A binder for this site has to cover aromatic and aliphatic side chains while also accommodating the charged and polar groups beside them, which are costly to take out of water without a partner. The target is a nucleotidyl transferase domain-containing protein from Pseudomonadota, and the binder is an 84-residue minibinder that meets it with helix 3, helix 4 and the loop between them. All structures and binding outcomes here are computed, and none is measured.

Target sequence: MEAILLAGGLGTRLHKVTGDKYPKCLATVNNKPFLHFIIEDLLQQGVTRFIFAISHHAQMVKEEVNTHFSHLDCDFSIEEEPLGTGGAIKQALALTKREKVLVFNADSFIEVNLKAFSEFCENHQAQLGLVCTHVDDLTRFGAAEISHEKLVGFHEKGRSGAGFINAGVYYINKHLPLLDQQPVKFSFEHNILASSEIDAYVFAVKGLFFDIGTPDDLLGAGELVKLNAEIFSAG

Starting binder sequence: SEGARRAIEEITRVLLDLSDEEVRKELKEGMKNAKTLIEKLRVAIIFTNMEFEKHSSNRRFIIAFFRFGAESQKYAKELKKANQ

In silico complex, binder last:
Amino acid sequence: MEAILLAGGLGTRLHKVTGDKYPKCLATVNNKPFLHFIIEDLLQQGVTRFIFAISHHAQMVKEEVNTHFSHLDCDFSIEEEPLGTGGAIKQALALTKREKVLVFNADSFIEVNLKAFSEFCENHQAQLGLVCTHVDDLTRFGAAEISHEKLVGFHEKGRSGAGFINAGVYYINKHLPLLDQQPVKFSFEHNILASSEIDAYVFAVKGLFFDIGTPDDLLGAGELVKLNAEIFSAG
Amino acid sequence: SEGARRAIEEITRVLLDLSDEEVRKELKEGMKNAKTLIEKLRVAIIFTNMEFEKHSSNRRFIIAFFRFGAESQKYAKELKKANQ
């Protein structure tokens, strides 16, 4: 399998006090860069080639990959200016060797069986597949409406109750006609997923969805190191 | 609280399956002696952090670890008081 990793996100909230920017995917959990968990999970699931979509401000991502994953079959799609999620994907697709590739957000760890997802998309002859995960509270997420394994609606943040969200994992044919109609800079969510013309298959899962937050909003296991240190230092 | 109990059970099961015999024995004893949710959370935090570097590339461990972190954070204040 071949994968695009969207690794251009910057941690602006962590740097509001200092004014510095850094790649969000290099934030650590128990002294391990978050990007390492993502790459290792994908390798274990049979991804053999990686394309990292990075901004020119994220040169540290390239150095991290070359230092710690020096034998990885990979290329870097460097954005001279922010292109949005859709623009980043479209630029990175020019570097893919396969016509059908997986796309991941490097700011999230998703519990999904990638072979099962890829097989699902192939069995439907999908040009676009989307992983959706169940959450108990939609408030912070855009909601996906699903009917008969198809995406039938996509809504902005702020809905209440349980439902399915876009997990940020895609199966894409690089020749998807709707991609060719887009400007250089665009949102994949707004221009593709929310389009009335979209024909997307949904692979619905229940499992871990871990989104690495801003420095002020660490979610999940990122706080475990702080809690453990407080417990041991007091004792 | 149901979420925290499930997360403790999941990370404990993973650690029992992946860790060596000495760690397994100590973890089982620690969980047997822990009577409250907060005491169980403390045992799970200790062993999870102790074993992290050994299992940080194991997919099953990492899924359990991230879920456990989210649940244990909800009890941060109670866990700090228990140290005092």

Each step mutates the current lead, the best binder so far, and is compared with it.

## Step 1: position 63

The isoleucine 63 to histidine variant is predicted to bind far less strongly. Ile63, on helix 4, rests against the target's Phe109, Glu111 and Leu208, whereas the variant has no reliable bound pose. A polar ring seems a poor match for this largely nonpolar patch. The starting design remains the lead.

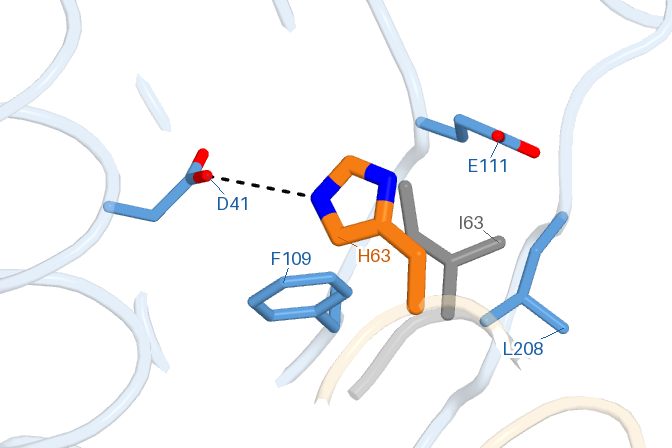
Isoleucine 63 (gray) to histidine (orange), with target residues Asp41, Phe109, Glu111 and Leu208 in blue. In every panel, a dashed line is a polar contact in that particular model; only those that persist from model to model count as bonds in the text.

## Step 2: position 65

If we mutate phenylalanine 65 to methionine, we see tighter predicted binding. The helix 4 ring lies against target Val29, Asn30 and Leu224, while methionine only grazes Asn30 and Ala221, so local packing does not explain the gain. Elsewhere, binder Phe52 reaches target Lys32 and binder Lys77 forms a salt bridge with target Asp216, which may contribute. The variant becomes the current lead.

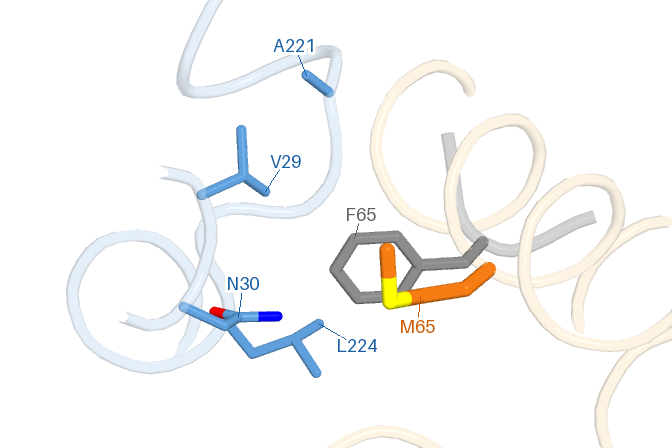
Phenylalanine 65 to methionine, with target Val29, Asn30, Ala221 and Leu224.

## Step 3: positions 65 and 70

Methionine 65 to phenylalanine, together with alanine 70 to glutamine, is expected to give a better binder. Phe65 again packs against target Val29, Asn30 and Leu224, and also Ala221. Further along helix 4, Ala70 offers only a backbone hydrogen bond to target Gly220, whereas Gln70 hydrogen bonds to target Asp217 and the backbone of Phe209.

Both mutations are carried forward. The new lead differs from the start only by Gln70, so its advantage over the start belongs to that residue, plausibly through the reach of its amide.

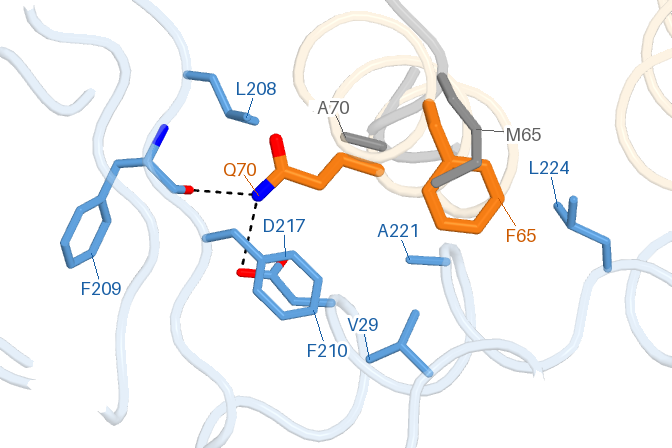
Methionine 65 to phenylalanine and alanine 70 to glutamine, with target residues including Val29, Phe209, Asp217 and Leu224.

## Step 4: positions 45 and 52

Isoleucine 45 to valine with phenylalanine 52 to leucine is predicted to leave the binder far less able to bind. Both shrink helix 3 side chains. Val45 keeps isoleucine's contacts with target Leu224 and Asn228, but Leu52 holds only Asn30, losing target Lys32 and Phe37. The missing ring is a plausible cause, although the two mutations cannot be separated. Neither is kept.

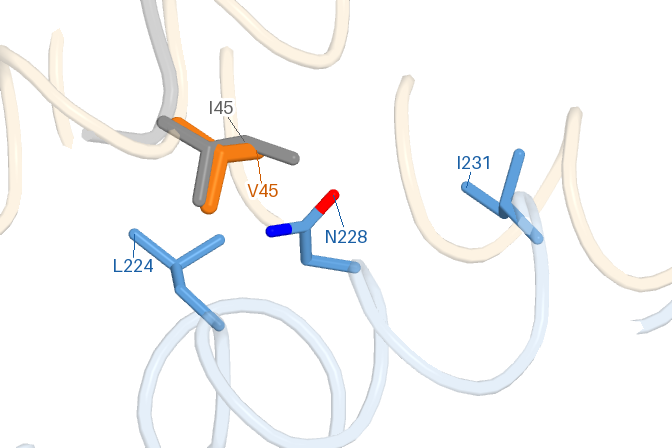
Isoleucine 45 to valine, with target Leu224, Asn228 and Ile231.

## Step 5: position 67

Arginine 67 to asparagine produces much weaker predicted binding. Either residue at this helix 4 position touches target Leu208, but the short, neutral asparagine loses the salt bridge to target Glu111. Some helix 3 packing also disappears. The charge pair appears important, and Arg67 stays.

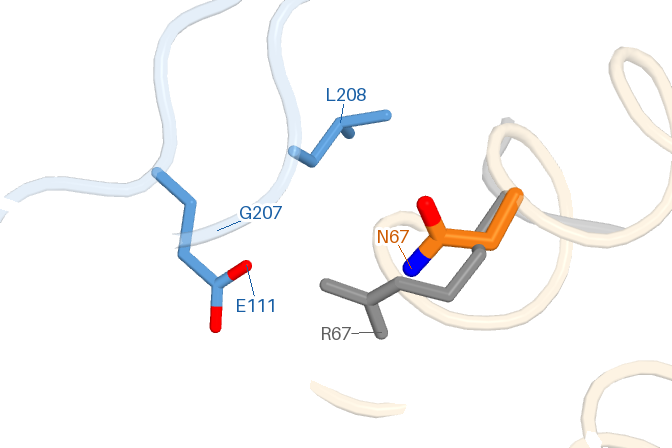
Arginine 67 to asparagine, with target Glu111, Gly207 and Leu208.

## Step 6: positions 52 and 66

The variant combining phenylalanine 52 to isoleucine and phenylalanine 66 to asparagine is expected to bind far less strongly. In the current lead, Phe52 covers target Asn30, Lys32 and Phe37, and Phe66, on helix 4, fills a target pocket lined by Val29, Phe34, Phe37, Phe109, Leu208, Phe210 and Ala221. The variant cannot be placed with confidence and is set aside. An amide should suit that pocket poorly, but either mutation could contribute.

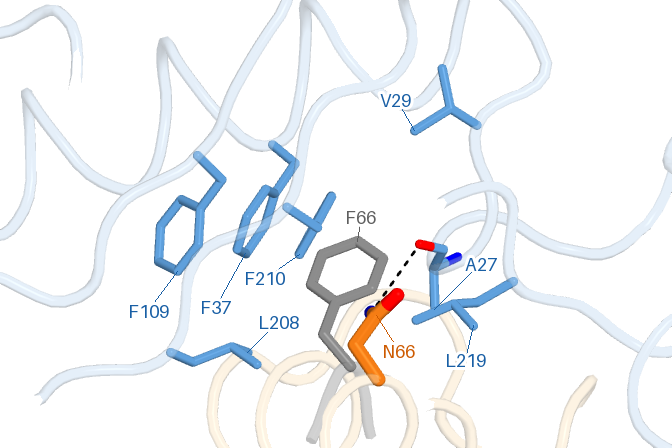
Phenylalanine 66 to asparagine, with target residues including Val29, Phe37, Phe109, Leu208 and Phe210.

## Step 7: positions 52 and 59

If we introduce phenylalanine 52 to valine and arginine 59 to glutamate, we expect much looser binding. Arg59, early in helix 4, forms a salt bridge with target Asp41 and hydrogen bonds to Gln44 and the backbone of Val112. No dependable pose emerges for the variant. Glutamate may be repelled by Asp41, though the Phe52 ring is lost at the same time. The lead is unchanged.

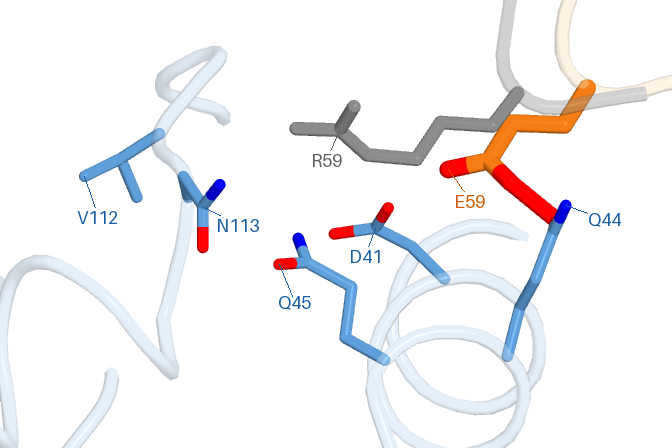
Arginine 59 to glutamate, with target Asp41, Gln44, Gln45, Val112 and Asn113.

## Step 8: positions 58 and 67

Asparagine 58 to histidine with arginine 67 to phenylalanine is predicted to make a far worse binder. Loop residue Asn58 only brushes target Gln44, while Arg67 pairs with target Glu111. The variant's placement is uncertain, and it is dropped. Phenylalanine cannot form the salt bridge, which agrees with step 5, but histidine may share responsibility.

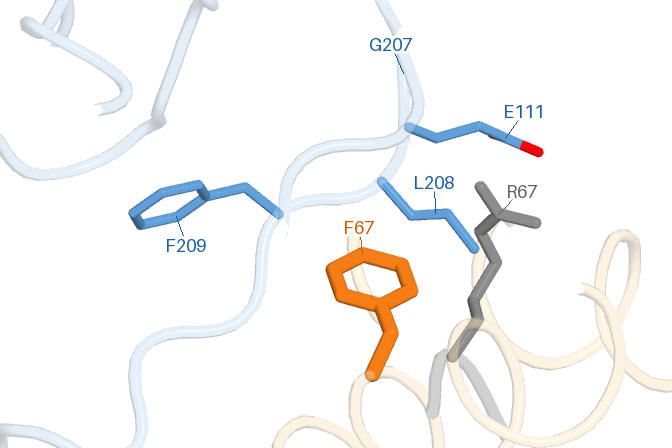
Arginine 67 to phenylalanine, with target Glu111, Gly207, Leu208 and Phe209.

## Step 9: positions 63 and 72

Isoleucine 63 to methionine with serine 72 to valine is expected to leave the binder less able to bind. On helix 4, Met63 retains contact with target Phe109, Glu111 and Leu208, and Val72 packs against target Leu227, which serine scarcely reaches. These contacts do not explain the decline, although binder Thr48, Ser56 and Arg59 each lose some packing, perhaps reflecting a shifted fit. Neither mutation is retained.

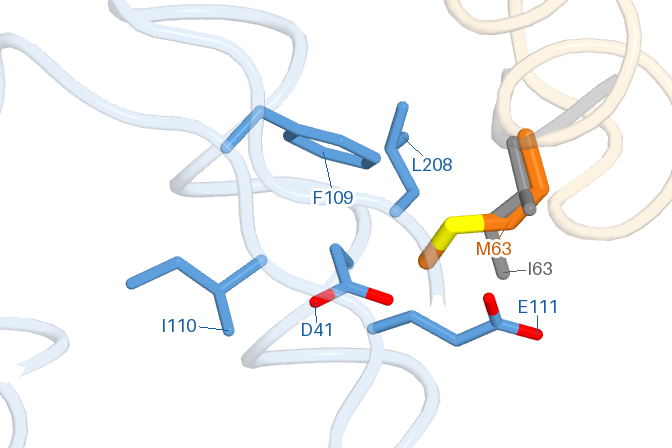
Isoleucine 63 to methionine, with target residues including Phe109, Glu111 and Leu208.

## Step 10: position 69

Glycine 69 to leucine produces tighter modelled binding. With no side chain, Gly69 makes only glancing contact with target Gly220 and Ala221. Leucine extends to target Phe210 and Glu223, and binder Ile45 gains target Leu227. The added nonpolar surface, and perhaps a steadier helix 4, seem to outweigh lost contacts with target Ala221 and Lys32. Leu69 joins Gln70 in the current lead.

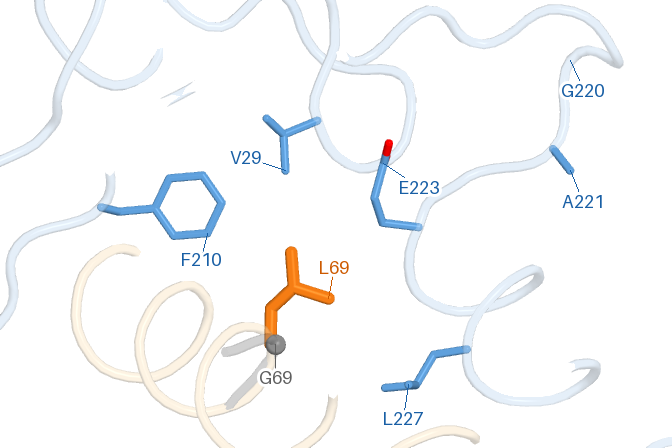
Glycine 69 to leucine, with target residues including Phe210, Gly220, Ala221 and Glu223.

## Step 11: position 49

The asparagine 49 to leucine variant is predicted to bind far less strongly. Asn49, on helix 3, lies against target Leu224, and leucine keeps that contact and adds Ala221. However, its binder neighbours Ile45, Thr48 and Phe52 lose target Leu227, Leu224 and Lys32, respectively. The local gain may come at the expense of how the whole helix sits. Asn49 is retained.

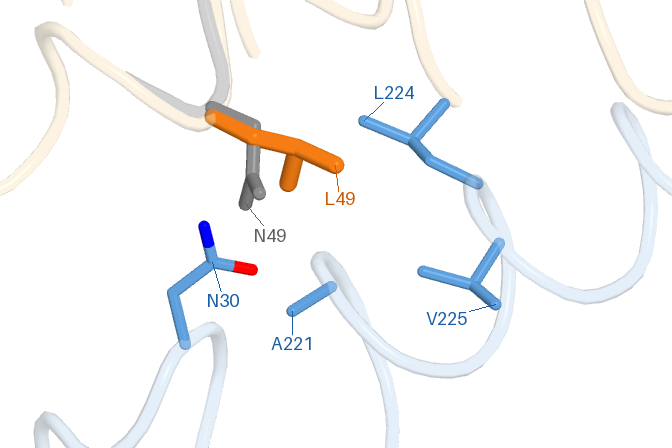
Asparagine 49 to leucine, with target Asn30, Ala221, Leu224 and Val225.

## Step 12: positions 42 and 49

If we mutate arginine 42 to leucine and asparagine 49 to phenylalanine, we see much looser predicted binding. In the lead, these helix 3 residues touch target Phe232 and Leu224, respectively, but the variant has no convincing bound arrangement. As in step 11, position 49 may disfavor a large hydrophobic group, though the effect of Leu42 is not isolated. The lead stands.

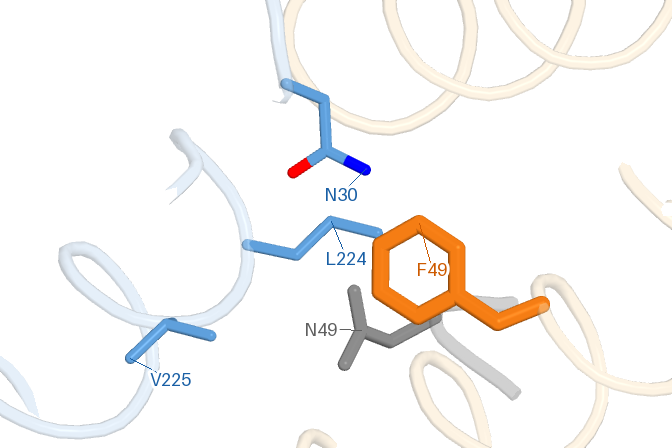
Asparagine 49 to phenylalanine, laid onto the earlier design's pose, with target Asn30, Leu224 and Val225.

## Step 13: position 76

Alanine 76 to histidine is expected to yield a worse binder. Ala76, on helix 4, touches target Ile231, and histidine also reaches Leu227 and Glu230. Meanwhile, binder Ile45 loses target Leu227, and binder Phe52 and Ser56 stop packing against target Lys32. The larger ring may nudge the binder away from these contacts. Ala76 stays.

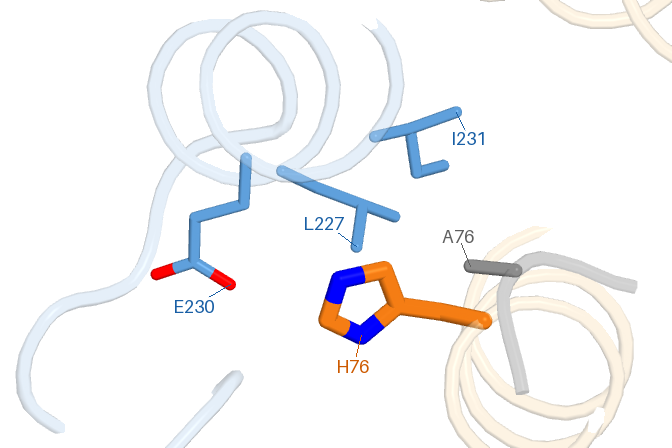
Alanine 76 to histidine, with target Leu227, Glu230 and Ile231.

## Step 14: position 70

Glutamine 70 to tyrosine is predicted to leave the binder far less able to bind. In the current lead, Gln70 hydrogen bonds to the backbone of Phe209 in a target strand, while tyrosine finds no lasting contact. Its rigid ring presumably cannot put a polar group where the flexible amide does. Gln70 is kept.

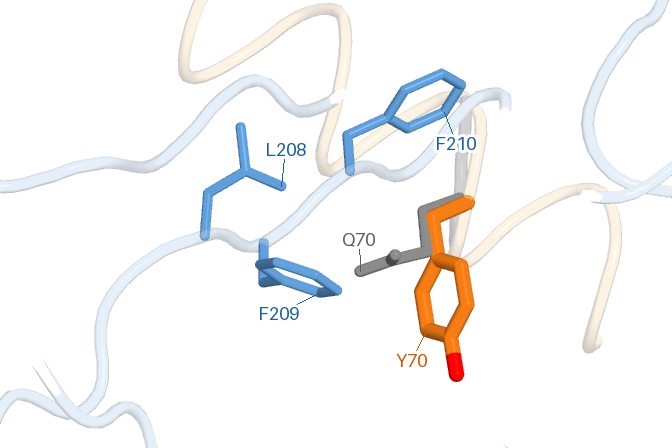
Glutamine 70 to tyrosine, with target Leu208, Phe209 and Phe210.

## Step 15: position 66

Phenylalanine 66 to serine produces much weaker computed binding. The Phe66 ring sits among target Val29, Phe34, Phe37, Phe109, Leu208 and Phe210, and with serine the complex is no longer well defined. Unlike step 6, this variant isolates the position, and it suggests that a small polar group cannot satisfy the aromatic pocket. Phe66 remains.

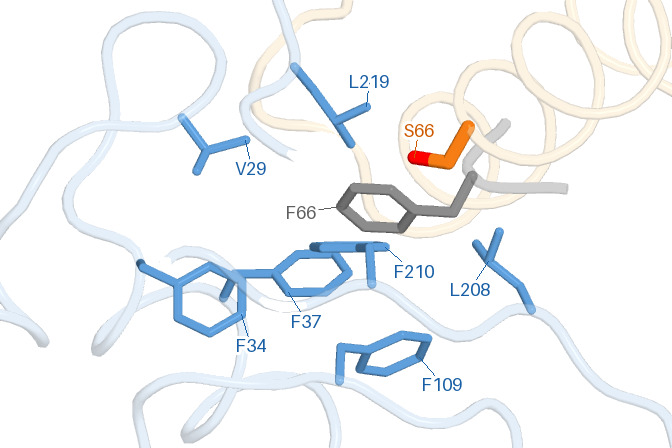
Phenylalanine 66 to serine, with target residues including Phe34, Phe37, Phe109 and Phe210.

## Step 16: position 58

The asparagine 58 to glutamine variant is predicted to bind less strongly. Either amide only skims target Gln44, so direct contact offers no explanation. Nearby, binder Ser56 and Arg59 lose packing against target Lys32 and Gln44, respectively, which may mean that asparagine helps shape the loop. The mutation is not kept.

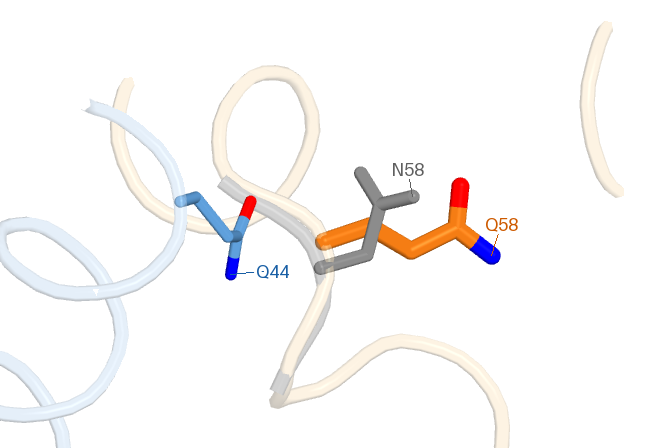
Asparagine 58 to glutamine, with target Gln44.

## Step 17: position 65

If we mutate phenylalanine 65 to lysine, we expect much looser binding. Phe65 packs against target Val29, Asn30 and Leu224, whereas the lysine variant has no trustworthy pose. Because methionine is favored in step 2, the likely difficulty is a charge on this mostly nonpolar surface, more than the missing ring. The lead keeps Phe65.

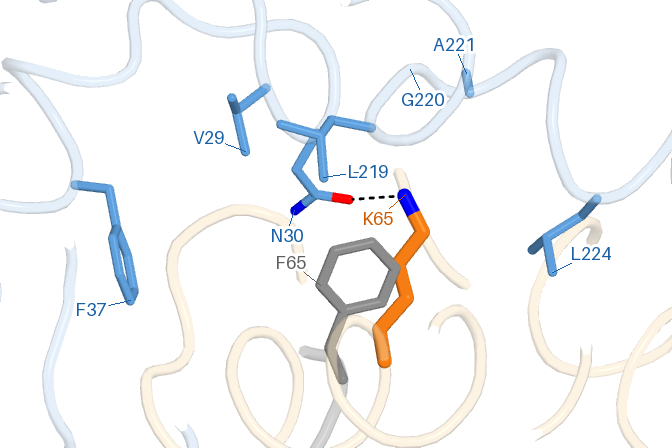
Phenylalanine 65 to lysine, with target residues including Val29, Asn30, Ala221 and Leu224.

## The best design and what the target favors

The highest-ranked design is the lead from step 10, carrying glycine 69 to leucine and alanine 70 to glutamine. It is predicted to bind far better than the start, with a confidently modelled interface.

Final binder sequence: SEGARRAIEEITRVLLDLSDEEVRKELKEGMKNAKTLIEKLRVAIIFTNMEFEKHSSNRRFIIAFFRFLQESQKYAKELKKANQ

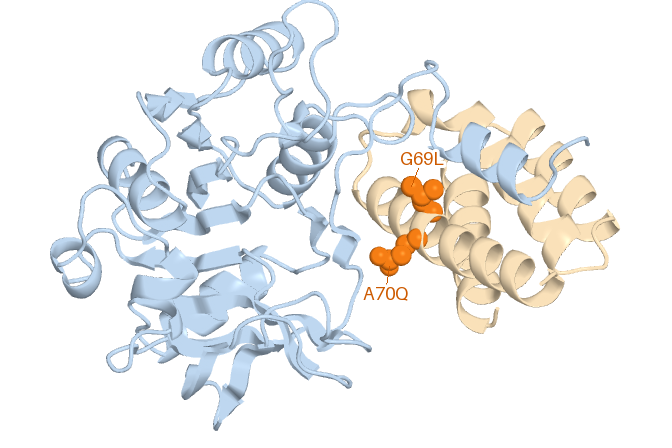
The final complex, with the target in pale blue, the binder in pale orange and the changed side chains, Leu69 and Gln70, as orange spheres.

The predictions favor a nonpolar face on binder helix 4, with Phe66 in the target's aromatic pocket, isoleucine at 63, leucine at 69, and phenylalanine or methionine at 65. Around it they favor matched polar groups: Arg67 for target Glu111, Gln70 for the backbone of target Phe209, and Arg59 for target Asp41. Helix 3 adds packing through Ile45 and Phe52, though these two and Arg59 are tested only in paired mutations.

The predictions disfavor polar or charged replacements at binder positions 63, 65 and 66, loss of the arginine salt bridges, tyrosine at 70 and large hydrophobic residues at 49. They also prefer asparagine to glutamine at 58 and alanine to histidine at 76. Added bulk appears useful where it fills open space, as at 69, but a new contact has to be weighed against what it displaces elsewhere.